The target was a universal stress protein from Piscirickettsiaceae.

Target sequence: MHHYQTVLVAVDFSQHSDQAIARAKQLAAMYGAELHLLHVIEEPMYPVYDDISLTATPNAWFPDILESLQKAATQKLHHLAETNQIPTTACHIVTGFPKAQIVDYANQIQADLIVMGRHGMSFFDKLIGSTTDNVLHQAHCDVMTVTLDS

Starting binder sequence: SLEEEFEELVESMSSRQLARALILIYLNVFDDEEDMEFARRIGRRAKEEGGSYRLSEEERRQARRILLRFLAAYHRPR

In silico complex, binder last:
Amino acid sequence: MHHYQTVLVAVDFSQHSDQAIARAKQLAAMYGAELHLLHVIEEPMYPVYDDISLTATPNAWFPDILESLQKAATQKLHHLAETNQIPTTACHIVTGFPKAQIVDYANQIQADLIVMGRHGMSFFDKLIGSTTDNVLHQAHCDVMTVTLDS
Amino acid sequence: SLEEEFEELVESMSSRQLARALILIYLNVFDDEEDMEFARRIGRRAKEEGGSYRLSEEERRQARRILLRFLAAYHRPR
């Protein structure tokens, strides 16, 4: 029987997140493992042509939008954790590319299992790429993908 | 007031800035199914059309409404 000690759940606030958390809780209880939740605030890899005017000067609108995203994500993650009886000290939010940040954070906490939705970040991944496929290829630990039952 | 500041800010945004802001919200936060479907639609169009991407006037109005609602819900004072 494989022994997991630290389980990381990558959360995108979709119905897949609910299923991923439920499965991870079951596994963590089975193995007596720590459970951690991670949400990555993803910046789109939009063409550079749009970014010149946005990134060339400090822009009043971008800091407000980013701060609002961080506050929204924090509130949603803490609510999701509360609903699942997970302490907020196990919640973490980073900004960056989900595929890189999920693997990096898993390494940081020495996670031995990553749990995510089968199409993690799935609301948009068909348009800009699949985070799940990249995590599967780059992770140094077991990765479990969870599908919706319906 | 803060709401007036956000309205002025959002009104000054170009189609590209609005689309990028909505893509950021869509990728990270999902509070309204209708808004998510709209953001998904413009994101799909942006990928397909690339650098020629442009919002129609109706799409600009919808994008502004969504962004203002989001900022009003999660804002902080300046």

All structures and effects on binding described here were predicted by computer, and none was measured in a laboratory.

## Variant 1: Asn28→Phe

For the Asn28→Phe variant, predicted binding to the target improved, and it became the incumbent, the design to beat. In the loop after the binder's helix 2, asparagine had touched target Ile41 and hydrogen-bonded to the Glu42 backbone. The binder shifted, and phenylalanine settled against target Phe13, Leu69, Ala72, Ala73 and Lys76. Covering this largely nonpolar patch probably outweighed the lost hydrogen bond.

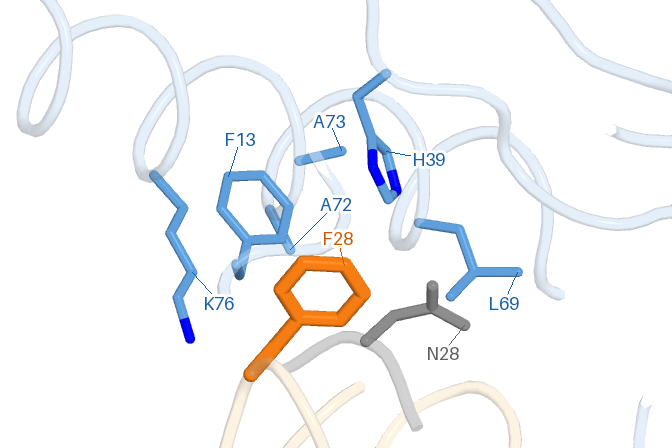
Asn28→Phe near target Phe13, Leu69, Ala72 and Lys76, with the old side chain gray, the new one orange and target residues blue. Throughout, dashed lines are the polar contacts of just the one model drawn; the text counts only contacts that most of the models share.

## Variant 2: Tyr74→Asn, His75→Met

Carrying Tyr74→Asn and His75→Met, the binder formed a predicted interaction far weaker than the incumbent's. Tyr74, on binder helix 4, had lain along target Ser68, Lys71, Ala72 and Gln75, while the neighboring His75 only grazed Ser68 and Lys71. The variant could not be placed reliably, so its contacts were unknown.

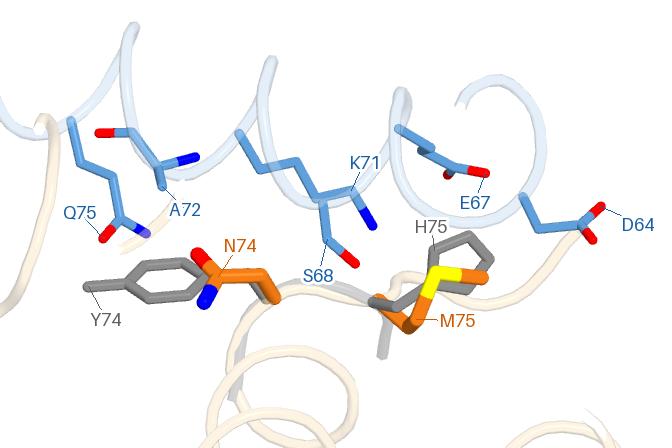
Tyr74→Asn and His75→Met, overlaid on the earlier pose beside target Ser68, Lys71, Ala72 and Gln75.

## Variant 3: Tyr74→Asn

Next to the incumbent, the Tyr74→Asn variant was predicted to bind worse. Asparagine kept the contact with target Ser68 but lost Lys71, Ala72 and Gln75, suggesting that this stretch of helix needed a broad side chain. The setback was smaller than before, so His75→Met had probably added to the damage.

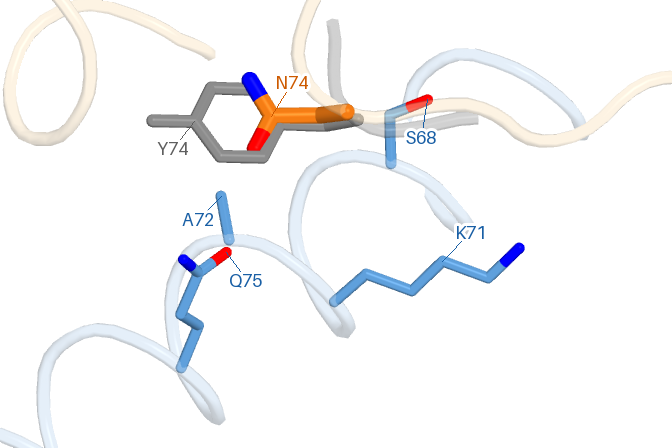
Tyr74→Asn beside target Ser68, Lys71, Ala72 and Gln75.

## Variant 4: Ala21→Val, Tyr74→Asn

With Ala21→Val and Tyr74→Asn, the binder's modelled hold on the target loosened. Ala21, on binder helix 2, had rested against target Trp61. No dependable pose emerged, although Tyr74→Asn alone had retained one, so the branched valine may have fitted poorly.

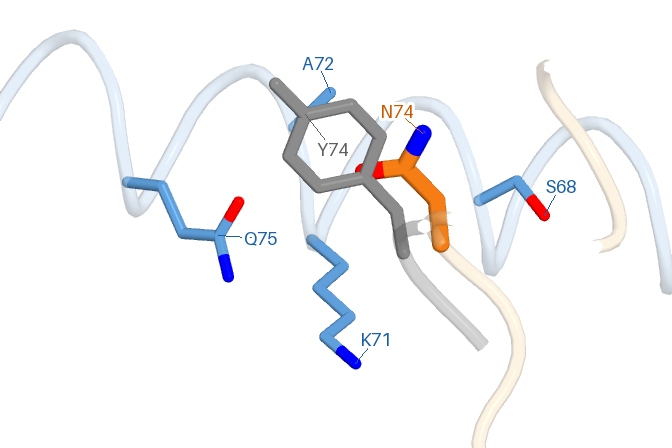
Tyr74→Asn in the double mutant, with target Ser68, Lys71, Ala72 and Gln75.

## Variant 5: Phe6→Leu, Lys47→Tyr

For the Phe6→Leu, Lys47→Tyr variant, predicted binding deteriorated sharply. Phe6, on binder helix 1, had no stable target contact, whereas Lys47, on helix 3, had hydrogen-bonded to the backbone of target Lys126 and leaned on Leu127. Losing the lysine was the more obvious suspect, but the pose was uncertain and the mutations were not separated.

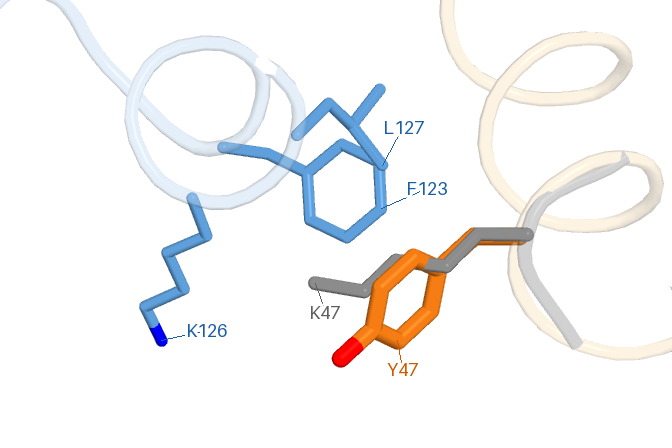
Lys47→Tyr, overlaid on the earlier pose near target Phe123, Lys126 and Leu127.

## Variant 6: Leu9→Thr, Ile23→Leu

Carrying Leu9→Thr and Ile23→Leu, the binder interacted far more weakly than the incumbent in the prediction, with no trustworthy pose. Leu9, on helix 1, had met target Trp61 and Asp64, and Ile23, on helix 2, had met Phe124 and Leu127. Either the smaller, more polar threonine or the differently branched leucine could have spoiled the packing.

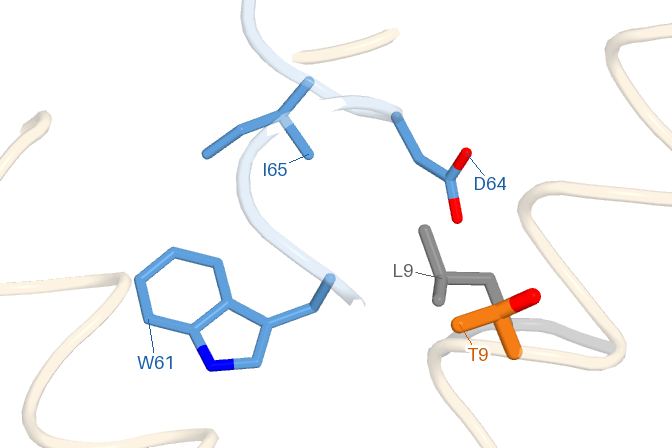
Leu9→Thr, overlaid on the earlier pose near target Trp61, Asp64 and Ile65.

## Variant 7: Ala21→Val, His75→Arg

Next to the incumbent, the Ala21→Val, His75→Arg variant was expected to bind worse. The binder's contacts with target Trp61, Ser68 and Lys71 could not be followed because its position was again uncertain. Valine remained suspect, though arginine might also have been repelled by target Lys71.

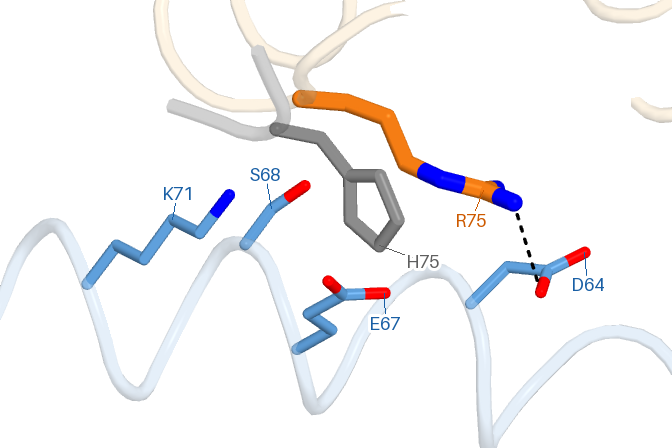
His75→Arg near target Asp64, Glu67, Ser68 and Lys71.

## Variant 8: Leu27→Pro, Ala73→Lys

With Leu27→Pro and Ala73→Lys, the predicted hold became much tighter, and this variant took over as incumbent. The contacts did not explain the gain. Like leucine, Pro27 touched target Phe13 and made a backbone hydrogen bond to Lys76, while binder position 73, on helix 4, still made no steady contact. Proline may have stiffened the loop carrying Phe28, but neither mutation was tested alone.

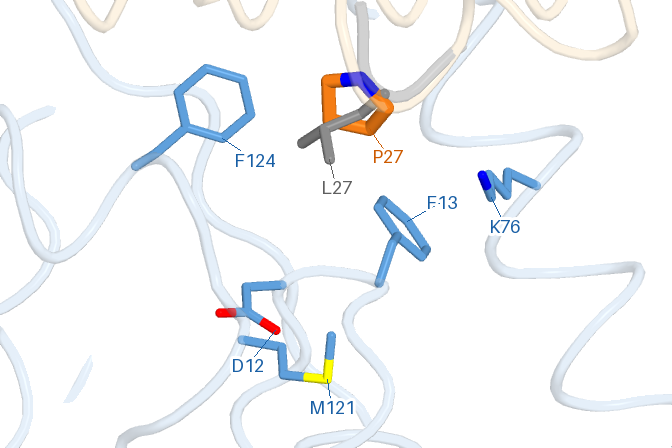
Leu27→Pro near target Phe13, Lys76 and Phe124.

## Variant 9: Phe28→Asn

For the Phe28→Asn variant, predicted binding fell steeply. Restoring the binder's original asparagine removed the ring that had covered target Phe13, Leu69, Ala72, Ala73 and Lys76, and left no reliable pose. This single reversal supported the view that Phe28 was a hydrophobic anchor.

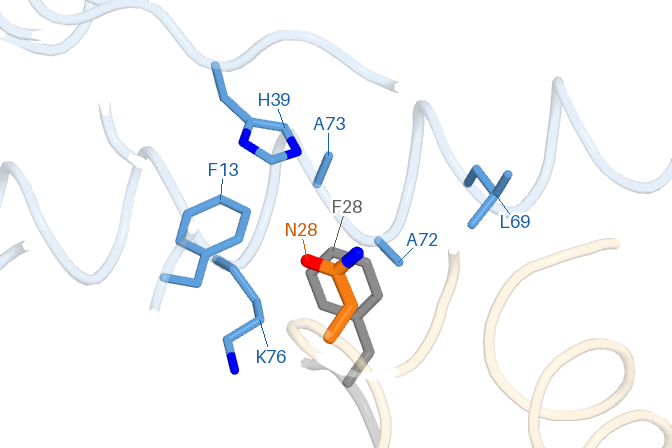
Phe28→Asn beside target Phe13, Leu69, Ala72, Ala73 and Lys76.

## Variant 10: Tyr26→Arg, Arg76→Pro

Carrying Tyr26→Arg and Arg76→Pro, the binder formed a stronger predicted interaction and became the new incumbent. At the end of helix 2, tyrosine had touched target Phe124, whereas arginine lay against Phe123. Binder position 76, in the tail, made no lasting contact either way. Binder Arg20 and Leu24 also gained Phe124, and Ile23 gained Phe123, although Phe28 lost Leu69 and Lys47 lost Leu127. Fuller coverage of the two target rings may have helped, but the credit could not be divided between the mutations.

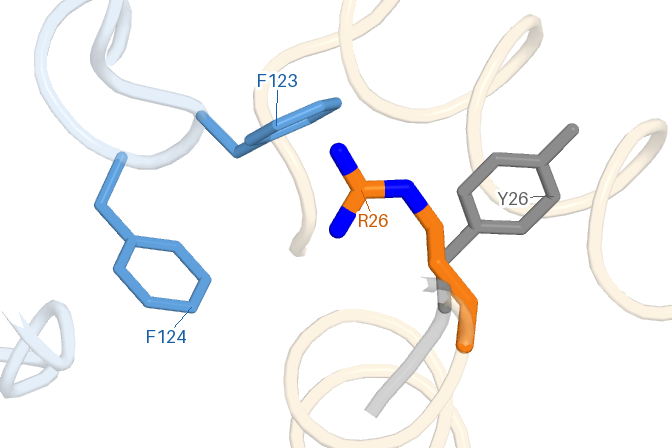
Tyr26→Arg beside target Phe123 and Phe124.

## Variant 11: Leu2→Asp, Gln17→Asp

Next to the incumbent, the Leu2→Asp, Gln17→Asp variant was predicted to bind about equally well, and it was not kept. Binder position 2 stayed clear of the target. On helix 2, Asp17 preserved glutamine's packing against target Trp61 and added a hydrogen bond to it, while binder Arg26 lost Phe123. The new bond may merely have offset that loss or the cost of shielding a charge from water.

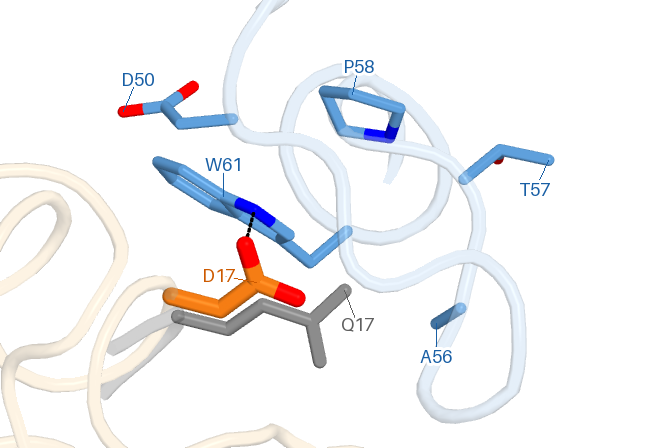
Gln17→Asp near target Asp50, Pro58 and Trp61.

## Variant 12: Ala21→Val, Phe28→Val

With Ala21→Val and Phe28→Val, the modelled hold became far looser. Val21 reached target Ile65 as well as Trp61, and Val28 kept phenylalanine's partners and added Leu69. However, the binder shifted, and its Arg20 lost target Trp61 and Phe124. Extra bulk at 21 and too little at 28 may have unseated it despite the new contacts.

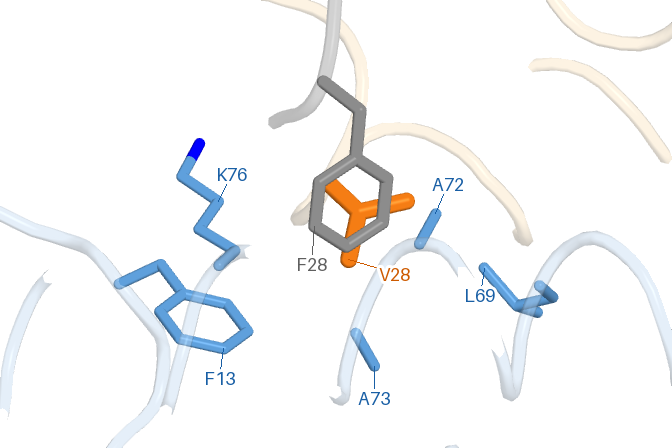
Phe28→Val beside target Phe13, Leu69, Ala72, Ala73 and Lys76.

## Variant 13: Arg20→Ala, Phe70→Trp

For the Arg20→Ala, Phe70→Trp variant, computed binding deteriorated greatly. Arginine, on binder helix 2, had spanned target Pro44, Val48, Trp61 and Phe124, of which alanine reached only Trp61. On helix 4, tryptophan kept target Ser68 and Leu69 but lost Ala72. Both mutations gave up packing, so either could have been responsible.

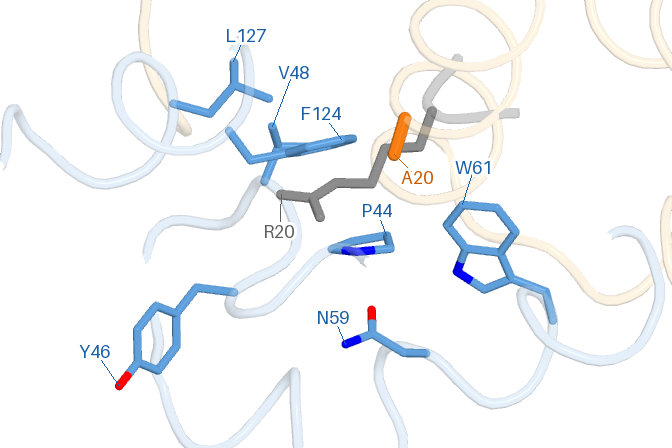
Arg20→Ala near target Pro44, Val48, Trp61 and Phe124.

## Variant 14: Arg20→Trp, Phe28→Val

Carrying Arg20→Trp and Phe28→Val, the binder had a far weaker predicted interaction than the incumbent. Trp20 kept target Trp61 but exchanged Pro44, Val48 and Phe124 for Tyr46 and Pro47, while Val28 again added Leu69. The pose moved, and binder Ile23 and Lys47 lost target Phe123. Both Val28 variants fared badly, hinting that valine was a poor substitute for the ring, though it was never tested alone.

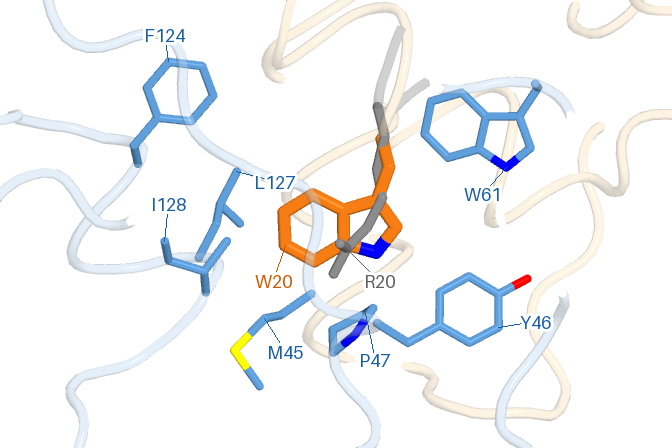
Arg20→Trp near target Tyr46, Pro47, Trp61 and Phe124.

## Variant 15: Leu71→Asn, Tyr74→Ser

Next to the incumbent, the Leu71→Asn, Tyr74→Ser variant was predicted to bind much worse. On binder helix 4, Asn71 traded packing against target Ile65 for a hydrogen bond to Ser68. Ser74 still touched Ser68 and made a backbone hydrogen bond to Lys71, but lost Ala72. The binder shifted, losing contacts with target Phe123 and Phe124 while its Arg16 gained a salt bridge to Asp51. The new polar bonds apparently could not replace the nonpolar surface.

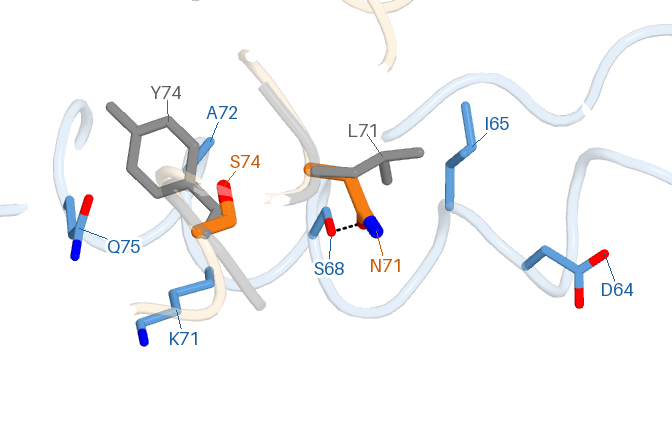
Leu71→Asn and Tyr74→Ser near target Ile65, Ser68, Lys71 and Ala72.

## Variant 16: Lys47→Leu, Ser52→Ala

With Lys47→Leu and Ser52→Ala, the predicted hold loosened. Leucine kept lysine's contact with target Phe123 and added Phe124 and Leu127, but the backbone hydrogen bond to Lys126 disappeared. Binder loop position 52 remained off the interface. As the pose shifted, binder Arg20 and Leu24 lost Phe124, so leucine may simply have displaced useful neighbors.

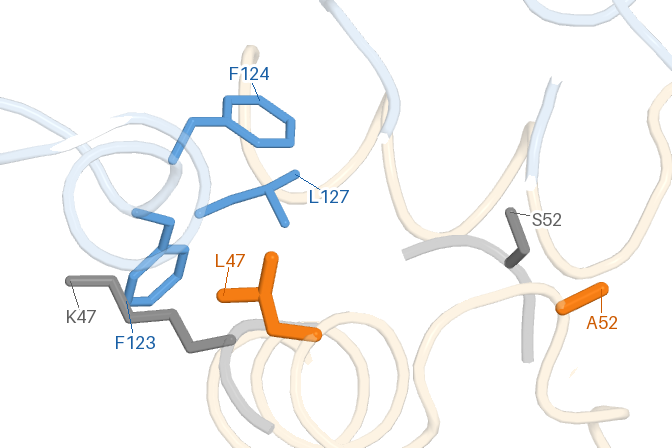
Lys47→Leu and Ser52→Ala, with the old binder overlaid on the new pose near target Phe123, Phe124 and Leu127.

## Variant 17: Arg54→Lys, Tyr74→His

For the Arg54→Lys, Tyr74→His variant, predicted binding declined. Binder loop position 54 had no steady target partner before or after. Histidine retained target Ser68 and Ala72 but lost Lys71, and the shifted binder gave up contacts with Phe123 and Phe124. As with asparagine and serine, a smaller side chain seemed unable to replace tyrosine.

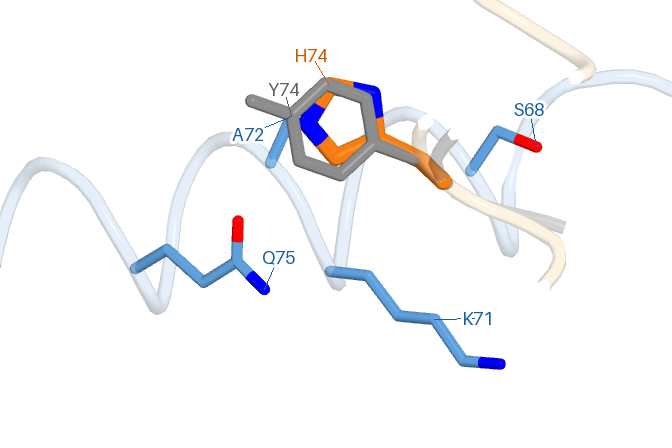
Tyr74→His beside target Ser68, Lys71, Ala72 and Gln75.

## Variant 18: Phe6→Trp

Carrying Phe6→Trp, the binder formed a weaker modelled interaction than the incumbent. Tryptophan pressed against target Asp64, which phenylalanine had only brushed, but binder Leu24 lost Phe124 and Lys47 lost Phe123. A larger ring against an acidic side chain probably offered little in exchange.

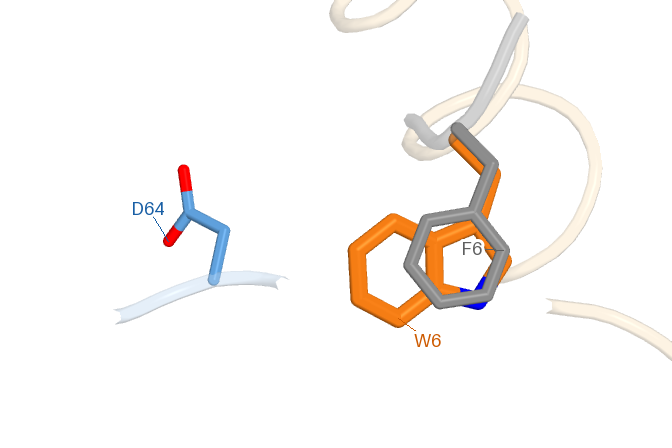
Phe6→Trp beside target Asp64.

## Variant 19: Arg20→Asp, Ile23→Tyr

Next to the incumbent, the Arg20→Asp, Ile23→Tyr variant was predicted to bind about as well, and it was not adopted. Asp20 lost target Pro44 and Val48 but kept Trp61 and Phe124, reached Phe123 and hydrogen-bonded to Tyr46. Tyr23 kept Phe123 but lost Phe124, and binder Arg26 lost Phe123. Gains and losses apparently balanced, and in this pairing position 20 did not need a positive charge.

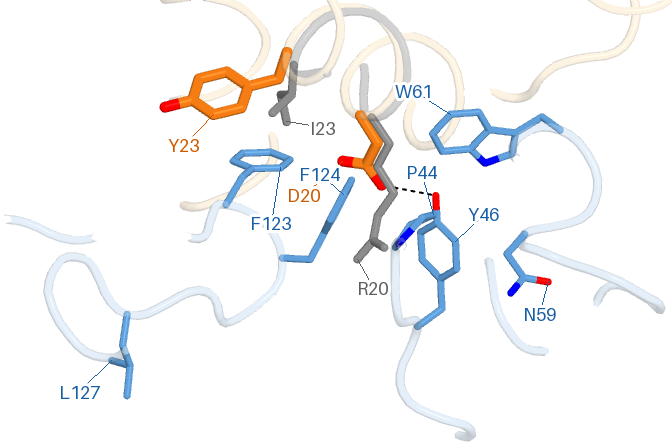
Arg20→Asp and Ile23→Tyr near target Tyr46, Trp61, Phe123 and Phe124.

## What the predictions favored

The best design was variant 10, which combined Tyr26→Arg, Leu27→Pro, Asn28→Phe, Ala73→Lys and Arg76→Pro. It had a confidently modelled interface and was predicted to bind far better than the starting binder.

Final binder sequence: SLEEEFEELVESMSSRQLARALILIRPFVFDDEEDMEFARRIGRRAKEEGGSYRLSEEERRQARRILLRFLAKYHPPR

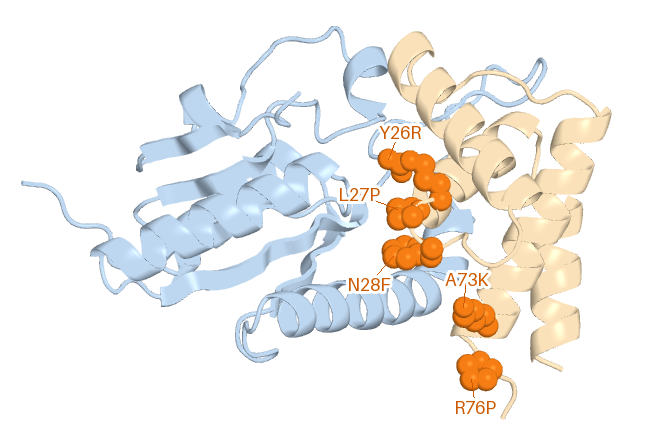
The final complex, with the target pale blue, the binder pale orange and the side chains changed from the start as orange spheres.

The predictions favored broad packing, most clearly from two binder rings: Phe28 against target Phe13, Ala72, Ala73 and Lys76, and Tyr74 along target Ser68, Lys71 and Ala72. Proline at binder position 27 suited the loop, although its gain was shared with Lys73.

Target Trp61 was enclosed by binder Leu9, Met13, Gln17, Arg20, Ala21 and Leu24, with a small residue apparently preferred at 21. Target Phe123 and Phe124 were covered by nonpolar Ile23 and Leu24 and the long side chains of Arg20, Arg26 and Lys47. Binder Phe70 and Leu71 supplied hydrophobic packing along the target helix from Ile65 to Ala72.

The predictions argued against small or polar replacements at binder positions 28 and 74, against tryptophan at 6 and, less certainly, against valine at 21 or loss of Lys47. They disfavored adding a hydrogen bond or hydrophobic contact at the expense of existing packing, especially around target Phe123 and Phe124.